# Substitutions in a minibinder against a MarR family regulator

The target is a DNA-binding transcriptional regulator of the MarR family.

Target sequence: MERWPTTRLLSTAARLVEISWNEKLKSIGLTHAGVIAMQVLAAKGAITQAALAEVARVKAQTMGTTLARLELHGHITRQRSDSDRRSHVVTLTDAGSAALAEAVKLEQDVLSPVAVDTARLREELRIVVRGLAGLPAPEPEPSEGAADAADAAQS

Starting minibinder: KLSKEELEERFEELADKGKKEMEKKKASLLSSGNEEEAEKLEEYFMIQTYYLKQFFKEEWEEQQ

Structure prediction before any mutation:
């Protein structure tokens, strides 16, 4: 393992992060998929199960499994639409909002035991994702001798 | 620099590629009788696609 390719290191790191994140979520009765479903509900308010599945780009059956788990734990409620035989409106409960807030706190702890410069790591990972996503390379900065102000903070 | 519409198109292209790859792997898992693994694969695709969309949203916002 003395000279692993950087791409293999990245893939391994991503898997280990996901394992750690899922273990922390499990300690509060959540799955990663459940967190995302709740994030969508928090952002969009009450929506149908079909609309939620469409936003998440998964089949209704897959979303139904995720929502059933959340409902069992009291994080959402589902109520049938009056006008549609299979339409259910999904609502985030107060307990669900609290569970989502706790999940956000736990996410911050995934890398806390790792001695890494997270700000620099985040910067490098953004470059990788941007490049592999096919976004244009950043424009070269004009040489200026500016007083080290990183003025890229505004657009 | 890409417009908002161009960023959205780029995201949709990547999401479609990911969906096609996921569907191929899912079909293989189902043909082997691995229904639980097939469902987990689709959940993983959902997670990754959601975060990719958030990345494109942030890229647009940072251009503003």
């Amino acid at each position: 393992m003395e000279r692993w390719p950087t791409t293999r290191l990245l893939s391994t790191a991503a898997r280990l992060v996901e394992i750690s994140w899922n273990e922390k979520l499990k300690s509060i009765g959540l799955t990663h998929a459940g967190v995302i479903a709740m994030q969508v509900l928090a952002a969009k308010g009450a929506i149908t199960q079909a609309a939620l599945a469409e936003v998440a780009r998964v089949k209704a059956q897959t979303m139904g499994t995720t929502l059933a788990r959340l409902e069992l734990h009291g994080h959402i409620t589902r109520q049938r639409s009056d006008s549609d035989r299979r339409s259910h409106v999904v609502t985030l409960t107060d307990a669900g909002s609290a569970a989502l807030a706790e999940a956000v706190k736990l996410e911050q702890d995934v890398l806390s035991p790792v001695a890494v410069d997270t700000a620099r790591l985040r910067e490098e990972l953004r470059i990788v994702v941007r490049g592999l996503a096919g976004l244009p390379a950043p424009e070269p900065e004009p040489s200026e001798g500016a007083a080290d102000a990183a003025d890229a903070a505004q657009s | 620099k890409l417009s908002k519409e161009e960023l959205e198109e780029r995201f949709e292209e990547l999401a479609d590629k990911g969906k096609k790859e996921m569907e191929k792997k899912k079909a293989s898992l189902l043909s082997s009788g691995n229904e639980e693994e097939a469902e987990k694969l689709e959940e993983y695709f959902m997670i990754q696609t959601y975060y990719l969309k958030q990345f494109f949203k942030e890229e647009w916002e940072e251009q503003q």

All structures and binding effects here come from computation, not experiment.

## Trial 1

Glu42Ala + Glu59Val is predicted to leave binding essentially unchanged, so the starting design remains the template, the best design so far. Ala42 gives up hydrogen bonds to target Thr62 and the Lys59 backbone. Val59 loses salt bridges to target Arg126 and Arg130 but rests against Arg130 and Leu135. Either these polar contacts contribute little or the two substitutions offset each other.

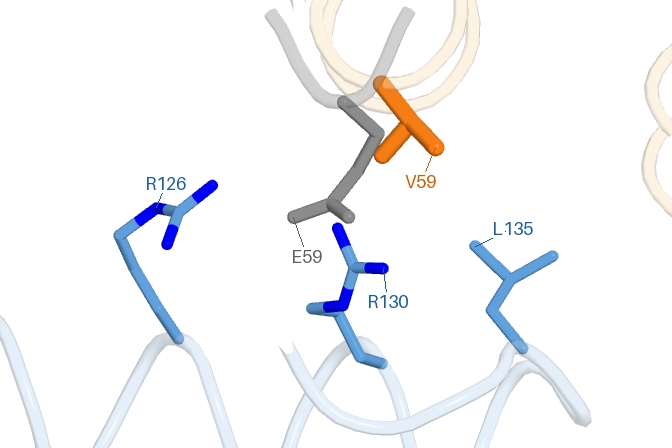
Glu59Val near target Arg126, Arg130 and Leu135, with the old side chain gray, the new one orange and target residues blue. Here and below, any dashes link polar atoms that lie close in one sampled model; only those that persist from model to model count as bonds in the text.

## Trial 2

Lys26Ile + Ile47Thr + Phe55Tyr is predicted to weaken binding. Ile26 removes a positive charge near target Lys59, but the smaller, more polar Thr47 loses target Ala33. Tyr55 exchanges target Arg126 for Leu135. Adding hydroxyls at two hydrophobic contact positions may outweigh any relief of repulsion, and the template stays.

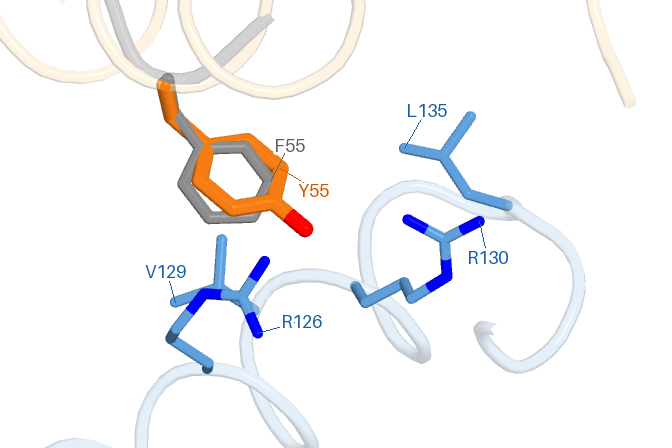
Phe55Tyr with target Arg126, Val129, Arg130 and Leu135.

## Trial 3

Glu39Gln + Thr49Val is predicted to boost binding and becomes the template. On the binder's second helix, Glu39 hydrogen-bonds to target Thr65, whereas Gln39 bonds to the Thr62 backbone and lies against both threonines. An amide can donate a hydrogen bond, which a carboxylate cannot, and this may explain the gain. Val49, like the threonine it replaces, only grazes target Arg57.

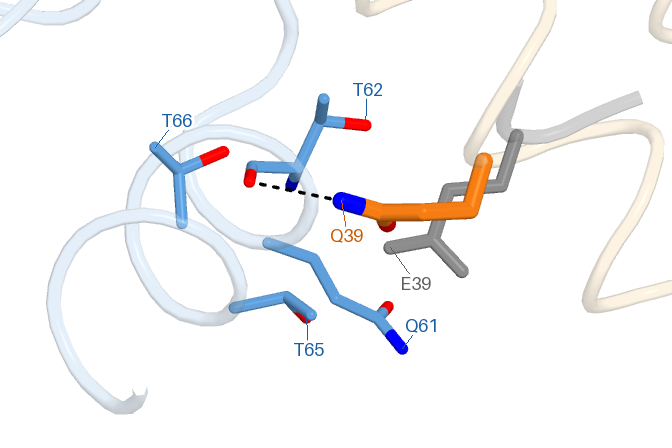
Glu39Gln with target Gln61, Thr62, Thr65 and Thr66.

## Trial 4

With Gln39Ala + Met46Leu, binding is predicted to diminish, and the template is kept. Ala39 is too short to reach target Thr62 and Thr65. Met46 nestles among target Ala33, Ile36, Ala56 and Val58, but Leu46 holds none of them steadily. This hydrophobic patch may need methionine's flexible, unbranched reach, although either loss could explain the result.

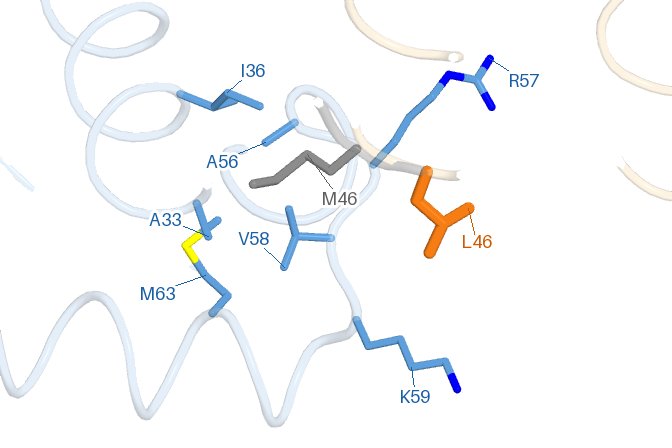
Met46Leu with target Ala33, Ile36, Ala56 and Val58.

## Trial 5

Leu2Met + Glu21Lys + Glu59Val is predicted to strengthen binding, and all three substitutions enter the template. Met2, in the binder's N-terminal loop, adds target Leu135 to the existing contact with Pro136. Val59 drops the salt bridges to target Arg126 and Arg130 while keeping Leu135. Binder position 21 makes no lasting contact either way. A more hydrophobic surface around target Leu135 is a plausible source of the gain.

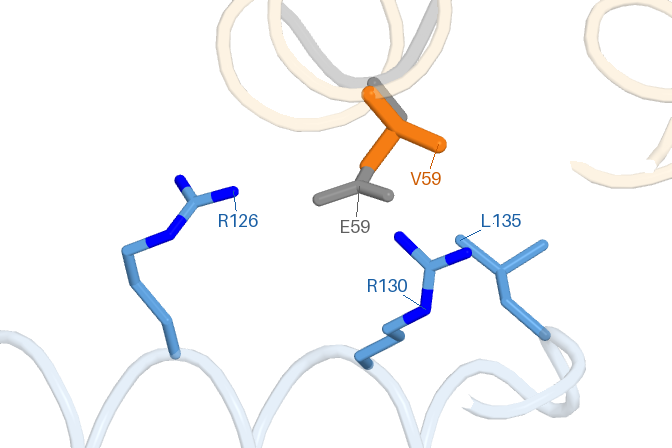
Glu59Val with target Arg126, Arg130 and Leu135.

## Trial 6

Glu42His + Tyr51Asn + Val59Gln is predicted to weaken binding sharply and is not adopted. His42 retains only target Val58, losing the hydrogen bonds to Lys59 and Thr62. Tyr51 bonds to target His32 and covers His32 and Ile36, whereas the short Asn51 engages neither. Gln59 gains a hydrogen bond to target Arg130, apparently too little to compensate.

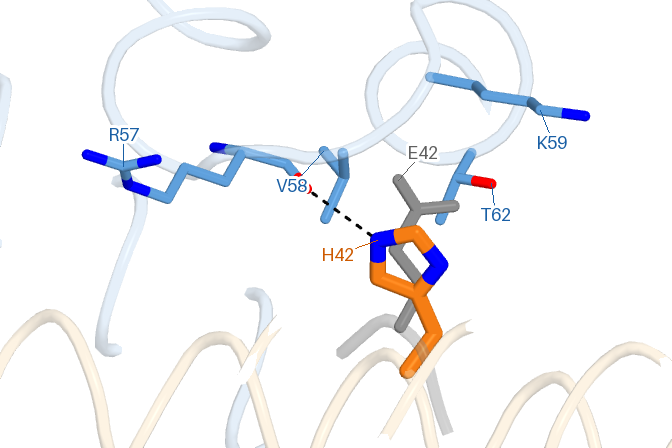
Glu42His with target Arg57, Val58, Lys59 and Thr62.

## Trial 7

Binding is predicted to diminish with Glu43Asp + Glu58Arg, so the template stands. Asp43 still touches target Ala33 but, being shorter, lacks the hydrogen bond that Glu43 now makes to Thr66. Arg58 abolishes salt bridges to target Arg122 and Arg126. A positive side chain probably suits this arginine-rich helix poorly.

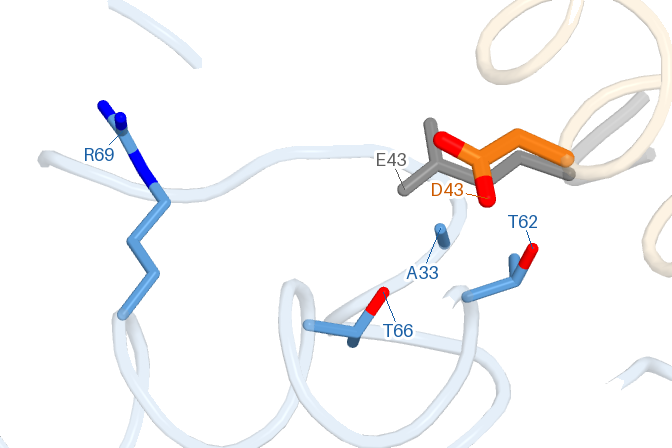
Glu43Asp with target Ala33, Thr62, Thr66 and Arg69.

## Trial 8

Phe11Ile + Phe45Tyr is predicted to weaken binding and is not carried forward. Both phenylalanines lie against target Arg57, whose flat guanidinium group pairs well with aromatic rings. Tyr45 preserves this contact, but Ile11 does not. New salt bridges form from binder Asp16 to target Arg57 and from binder Glu62 to target Arg130, so the contacts explain the decline only partly.

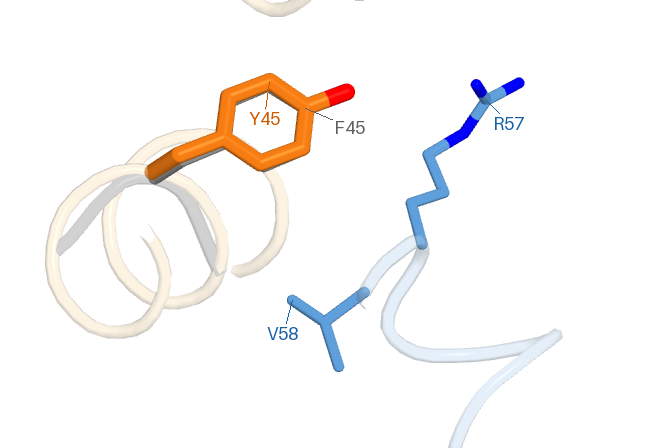
Phe45Tyr with target Arg57 and Val58.

## Trial 9

Ala15Val + Phe55Leu is predicted to boost binding, giving a new template. Phe55 contacts target Arg126, Val129 and Arg130, while Leu55 settles against the hydrophobic Val129 and Leu135. Binder Glu58 gains a salt bridge to target Arg130, perhaps using space the ring vacates. Val15 remains marginal to target Arg57, although binder Val49 now meets that residue. A few hydrophobic contacts lapse elsewhere, and neither substitution can be credited alone.

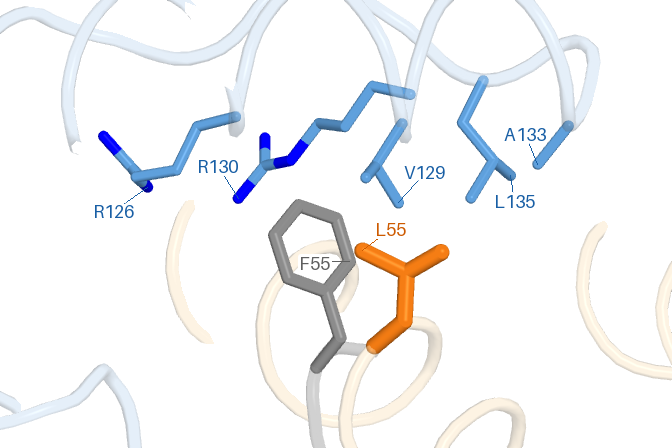
Phe55Leu with target Arg126, Val129, Arg130 and Leu135.

## Trial 10

Gln39Glu + Glu43Ile + Val59Ile is predicted to diminish binding greatly, leaving the template in place. Glu39 bonds to target Thr65 instead of the Thr62 backbone. Ile43 touches target Thr62 but loses Ala33 and the hydrogen bond to Thr66. Ile59 keeps target Arg130 and Leu135 but misses Pro136, which Val59 now reaches. Disrupted hydrogen bonding along the target's threonines is a likely contributor.

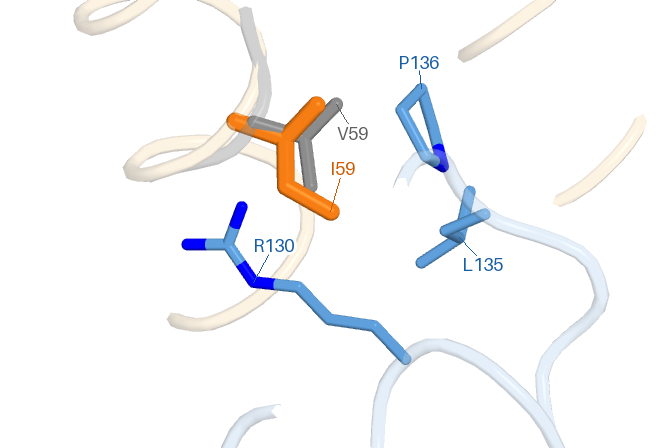
Val59Ile with target Arg130, Leu135 and Pro136.

## Trial 11

For Glu43Asp + Met46Ser, binding is predicted to weaken substantially, and the template is retained. Ser46 bonds to the backbone of target Arg57 but vacates the patch formed by Ala33, Ile36, Ala56 and Val58. Asp43 loses target Ala33 and Thr66, and binder Gln39 also lets go of its partners. A small polar residue seems a poor replacement for methionine's hydrophobic bulk.

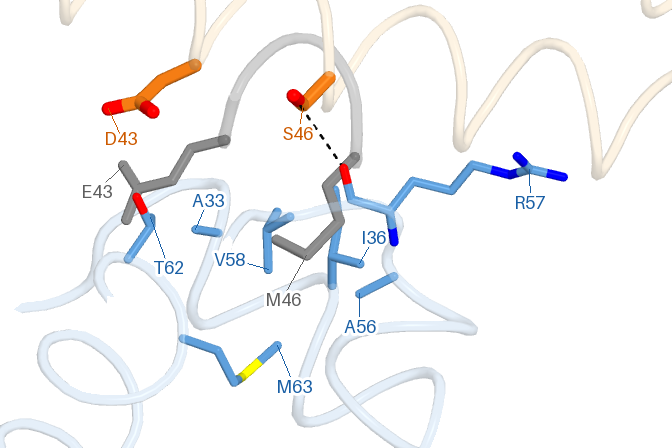
Met46Ser and Glu43Asp with target Ala33, Ile36, Ala56, Arg57, Val58 and Thr62.

## Trial 12

Glu12Phe + Glu42Asp + Glu43Leu is predicted to diminish binding and is set aside. On the binder's first helix, Phe12 replaces a salt bridge to target Arg57 with nonpolar contact. The shortened Asp42 only brushes target Val58 and Thr62, and Leu43 meets Thr62 but cannot bond to Thr66. Each position surrenders a polar interaction, which the added hydrophobic surface apparently does not repay.

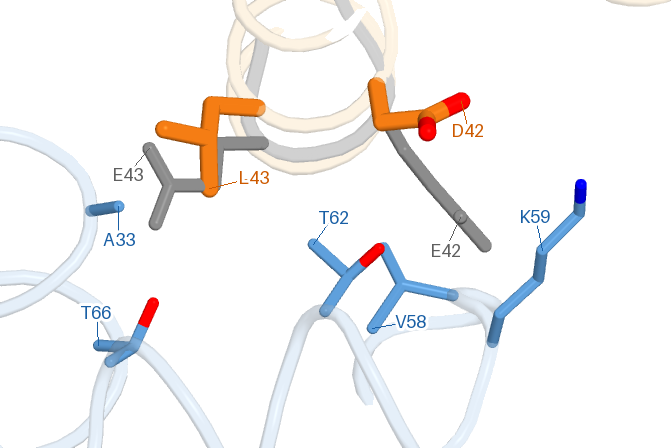
Glu42Asp and Glu43Leu with target Ala33, Val58, Lys59, Thr62 and Thr66.

## Trial 13

Gln39Glu + Glu43Phe is predicted to weaken binding, so the template carries on. Glu39 is left skimming target Thr65, while Phe43 leaves Ala33 and Thr66 to lie across Thr62 and Thr65. Binder Glu42 also loses target Val58 and Lys59. The bulky ring may crowd a region better served by slender polar side chains.

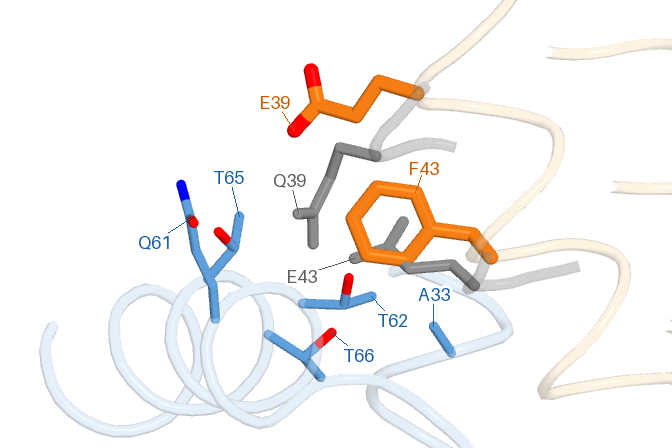
Glu43Phe and Gln39Glu with target Ala33, Thr62, Thr65 and Thr66.

## Trial 14

Val15Gln + Val49Tyr is predicted to diminish binding and does not replace the template. Gln15, like valine, scarcely reaches target Arg57, and Tyr49 adds target Ala56 to its contact with Arg57. Elsewhere, binder Tyr50 loses a hydrogen bond to target Gln39, and binder Glu58 loses its salt bridge to target Arg126. The larger side chains may disturb how the binder sits.

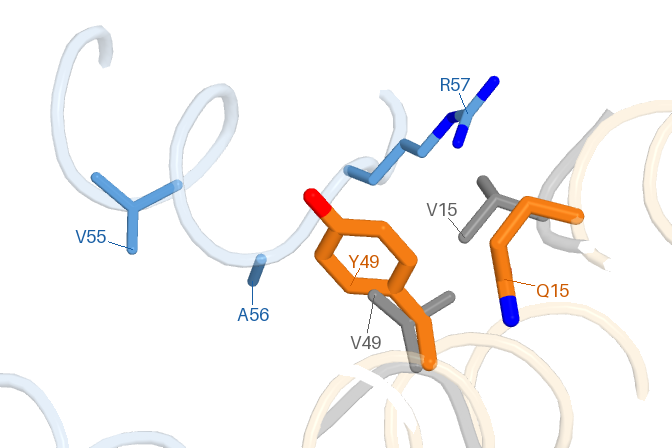
Val49Tyr and Val15Gln with target Val55, Ala56 and Arg57.

## Trial 15

Lys26Arg + Glu42Tyr + Leu55Pro is predicted to weaken binding severely and is discarded. Arg26, no longer near target Lys59, makes only glancing contact with Thr62. Tyr42 touches target Val58 and Thr62 without glutamate's hydrogen bonds, and Pro55 keeps Val129 but loses Leu135. The whole binder shifts on the target, possibly because proline distorts its main interface helix.

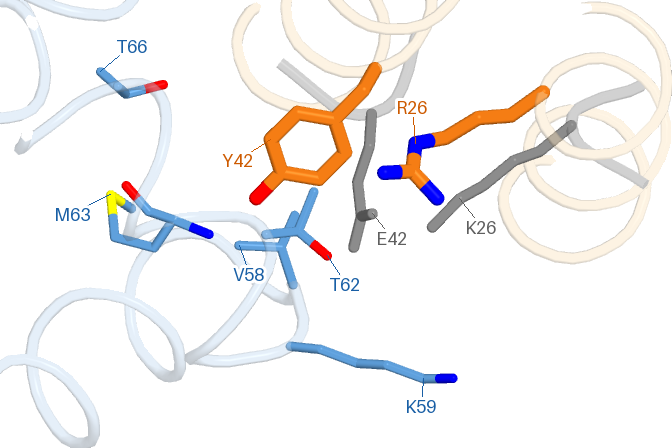
Glu42Tyr and Lys26Arg with target Val58, Lys59, Thr62 and Thr66.

## Trial 16

With Met2Leu + Gln39Glu, which restores two starting residues, binding is predicted to diminish, and the template holds. Leu2 keeps target Pro136 but loses Leu135. Glu39 bonds to target Thr62, though not to its backbone, and loses Thr65, while binder Glu42 gives up its own bond to target Thr62. The result is consistent with trials 3 and 5 but does not separate the two positions.

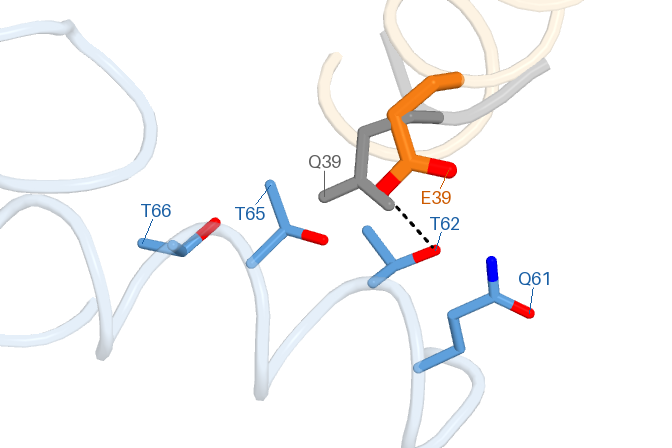
Gln39Glu with target Gln61, Thr62, Thr65 and Thr66.

## Trial 17

Gln39His + Glu43Met is predicted to weaken binding, and the template is unchanged. His39 still lies against target Thr62 and Thr65 but lacks the backbone hydrogen bond. Met43 contacts target Ala33 and Thr62 but makes no bond to Thr66. Because close contact largely survives, the missing hydrogen bonds are the likelier cause.

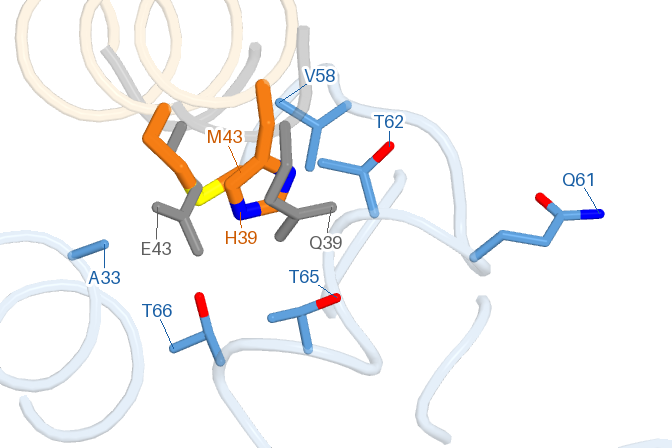
Glu43Met and Gln39His with target Ala33, Thr62, Thr65 and Thr66.

## Trial 18

Glu42Ala + Leu55Phe is predicted to have little effect on binding, so the template stays. Ala42 keeps only a nonpolar contact with target Thr62, to which binder Lys26 now hydrogen-bonds. Phe55 returns to target Arg126, Val129 and Arg130, and binder Glu58 loses its salt bridge to target Arg130. Together with trial 1, this suggests that the hydrogen bonds of binder Glu42 are dispensable.

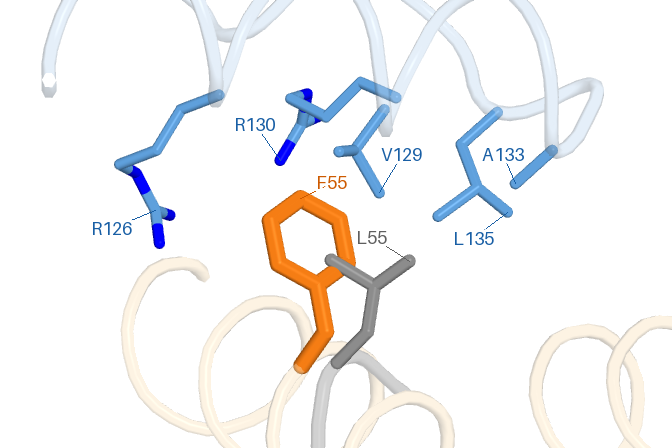
Leu55Phe with target Arg126, Val129, Arg130 and Leu135.

## Best design and target preferences

The best design is the template from trial 9, carrying Leu2Met + Ala15Val + Glu21Lys + Glu39Gln + Thr49Val + Phe55Leu + Glu59Val. It is predicted to bind much more strongly than the starting design, with a confidently modelled interface.

Final minibinder: KMSKEELEERFEELVDKGKKKMEKKKASLLSSGNEEEAQKLEEYFMIQVYYLKQLFKEVWEEQQ

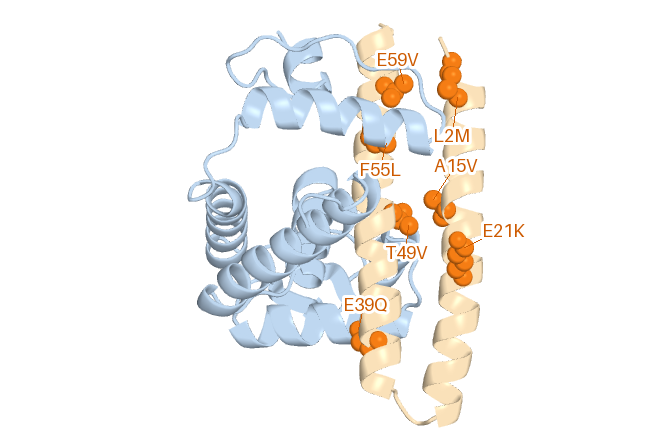
The final complex, with the target pale blue, the binder pale orange and side chains that differ from the start as orange spheres.

Because substitutions always come in groups, preferences at single positions are inferences. The predictions favor a second binder helix that covers target His32, Ala33, Ile36, Val40, Ala56 and Val58 with Met46, Ile47, Tyr50 and Tyr51. Beside this core, target Thr62, Thr65 and Thr66 favor long hydrogen-bonding partners, binder Gln39 and Glu43; every variant replacing either is predicted to weaken binding. Binder position 42 tolerates glutamate or alanine, whereas aspartate, histidine and tyrosine appear only in poorer designs.

Around target Val129, Leu135 and Pro136, the predictions favor hydrophobic residues: binder Met2, Val59 and leucine or phenylalanine at 55. Target Arg126 and Arg130 suit the acidic binder Glu58 and Glu62, and target Arg57 suits binder Glu12, Phe45 and Val49. Changes to avoid include small polar residues in the core, branching at binder position 46, positive charge facing the target's arginines, and proline in the interface helix.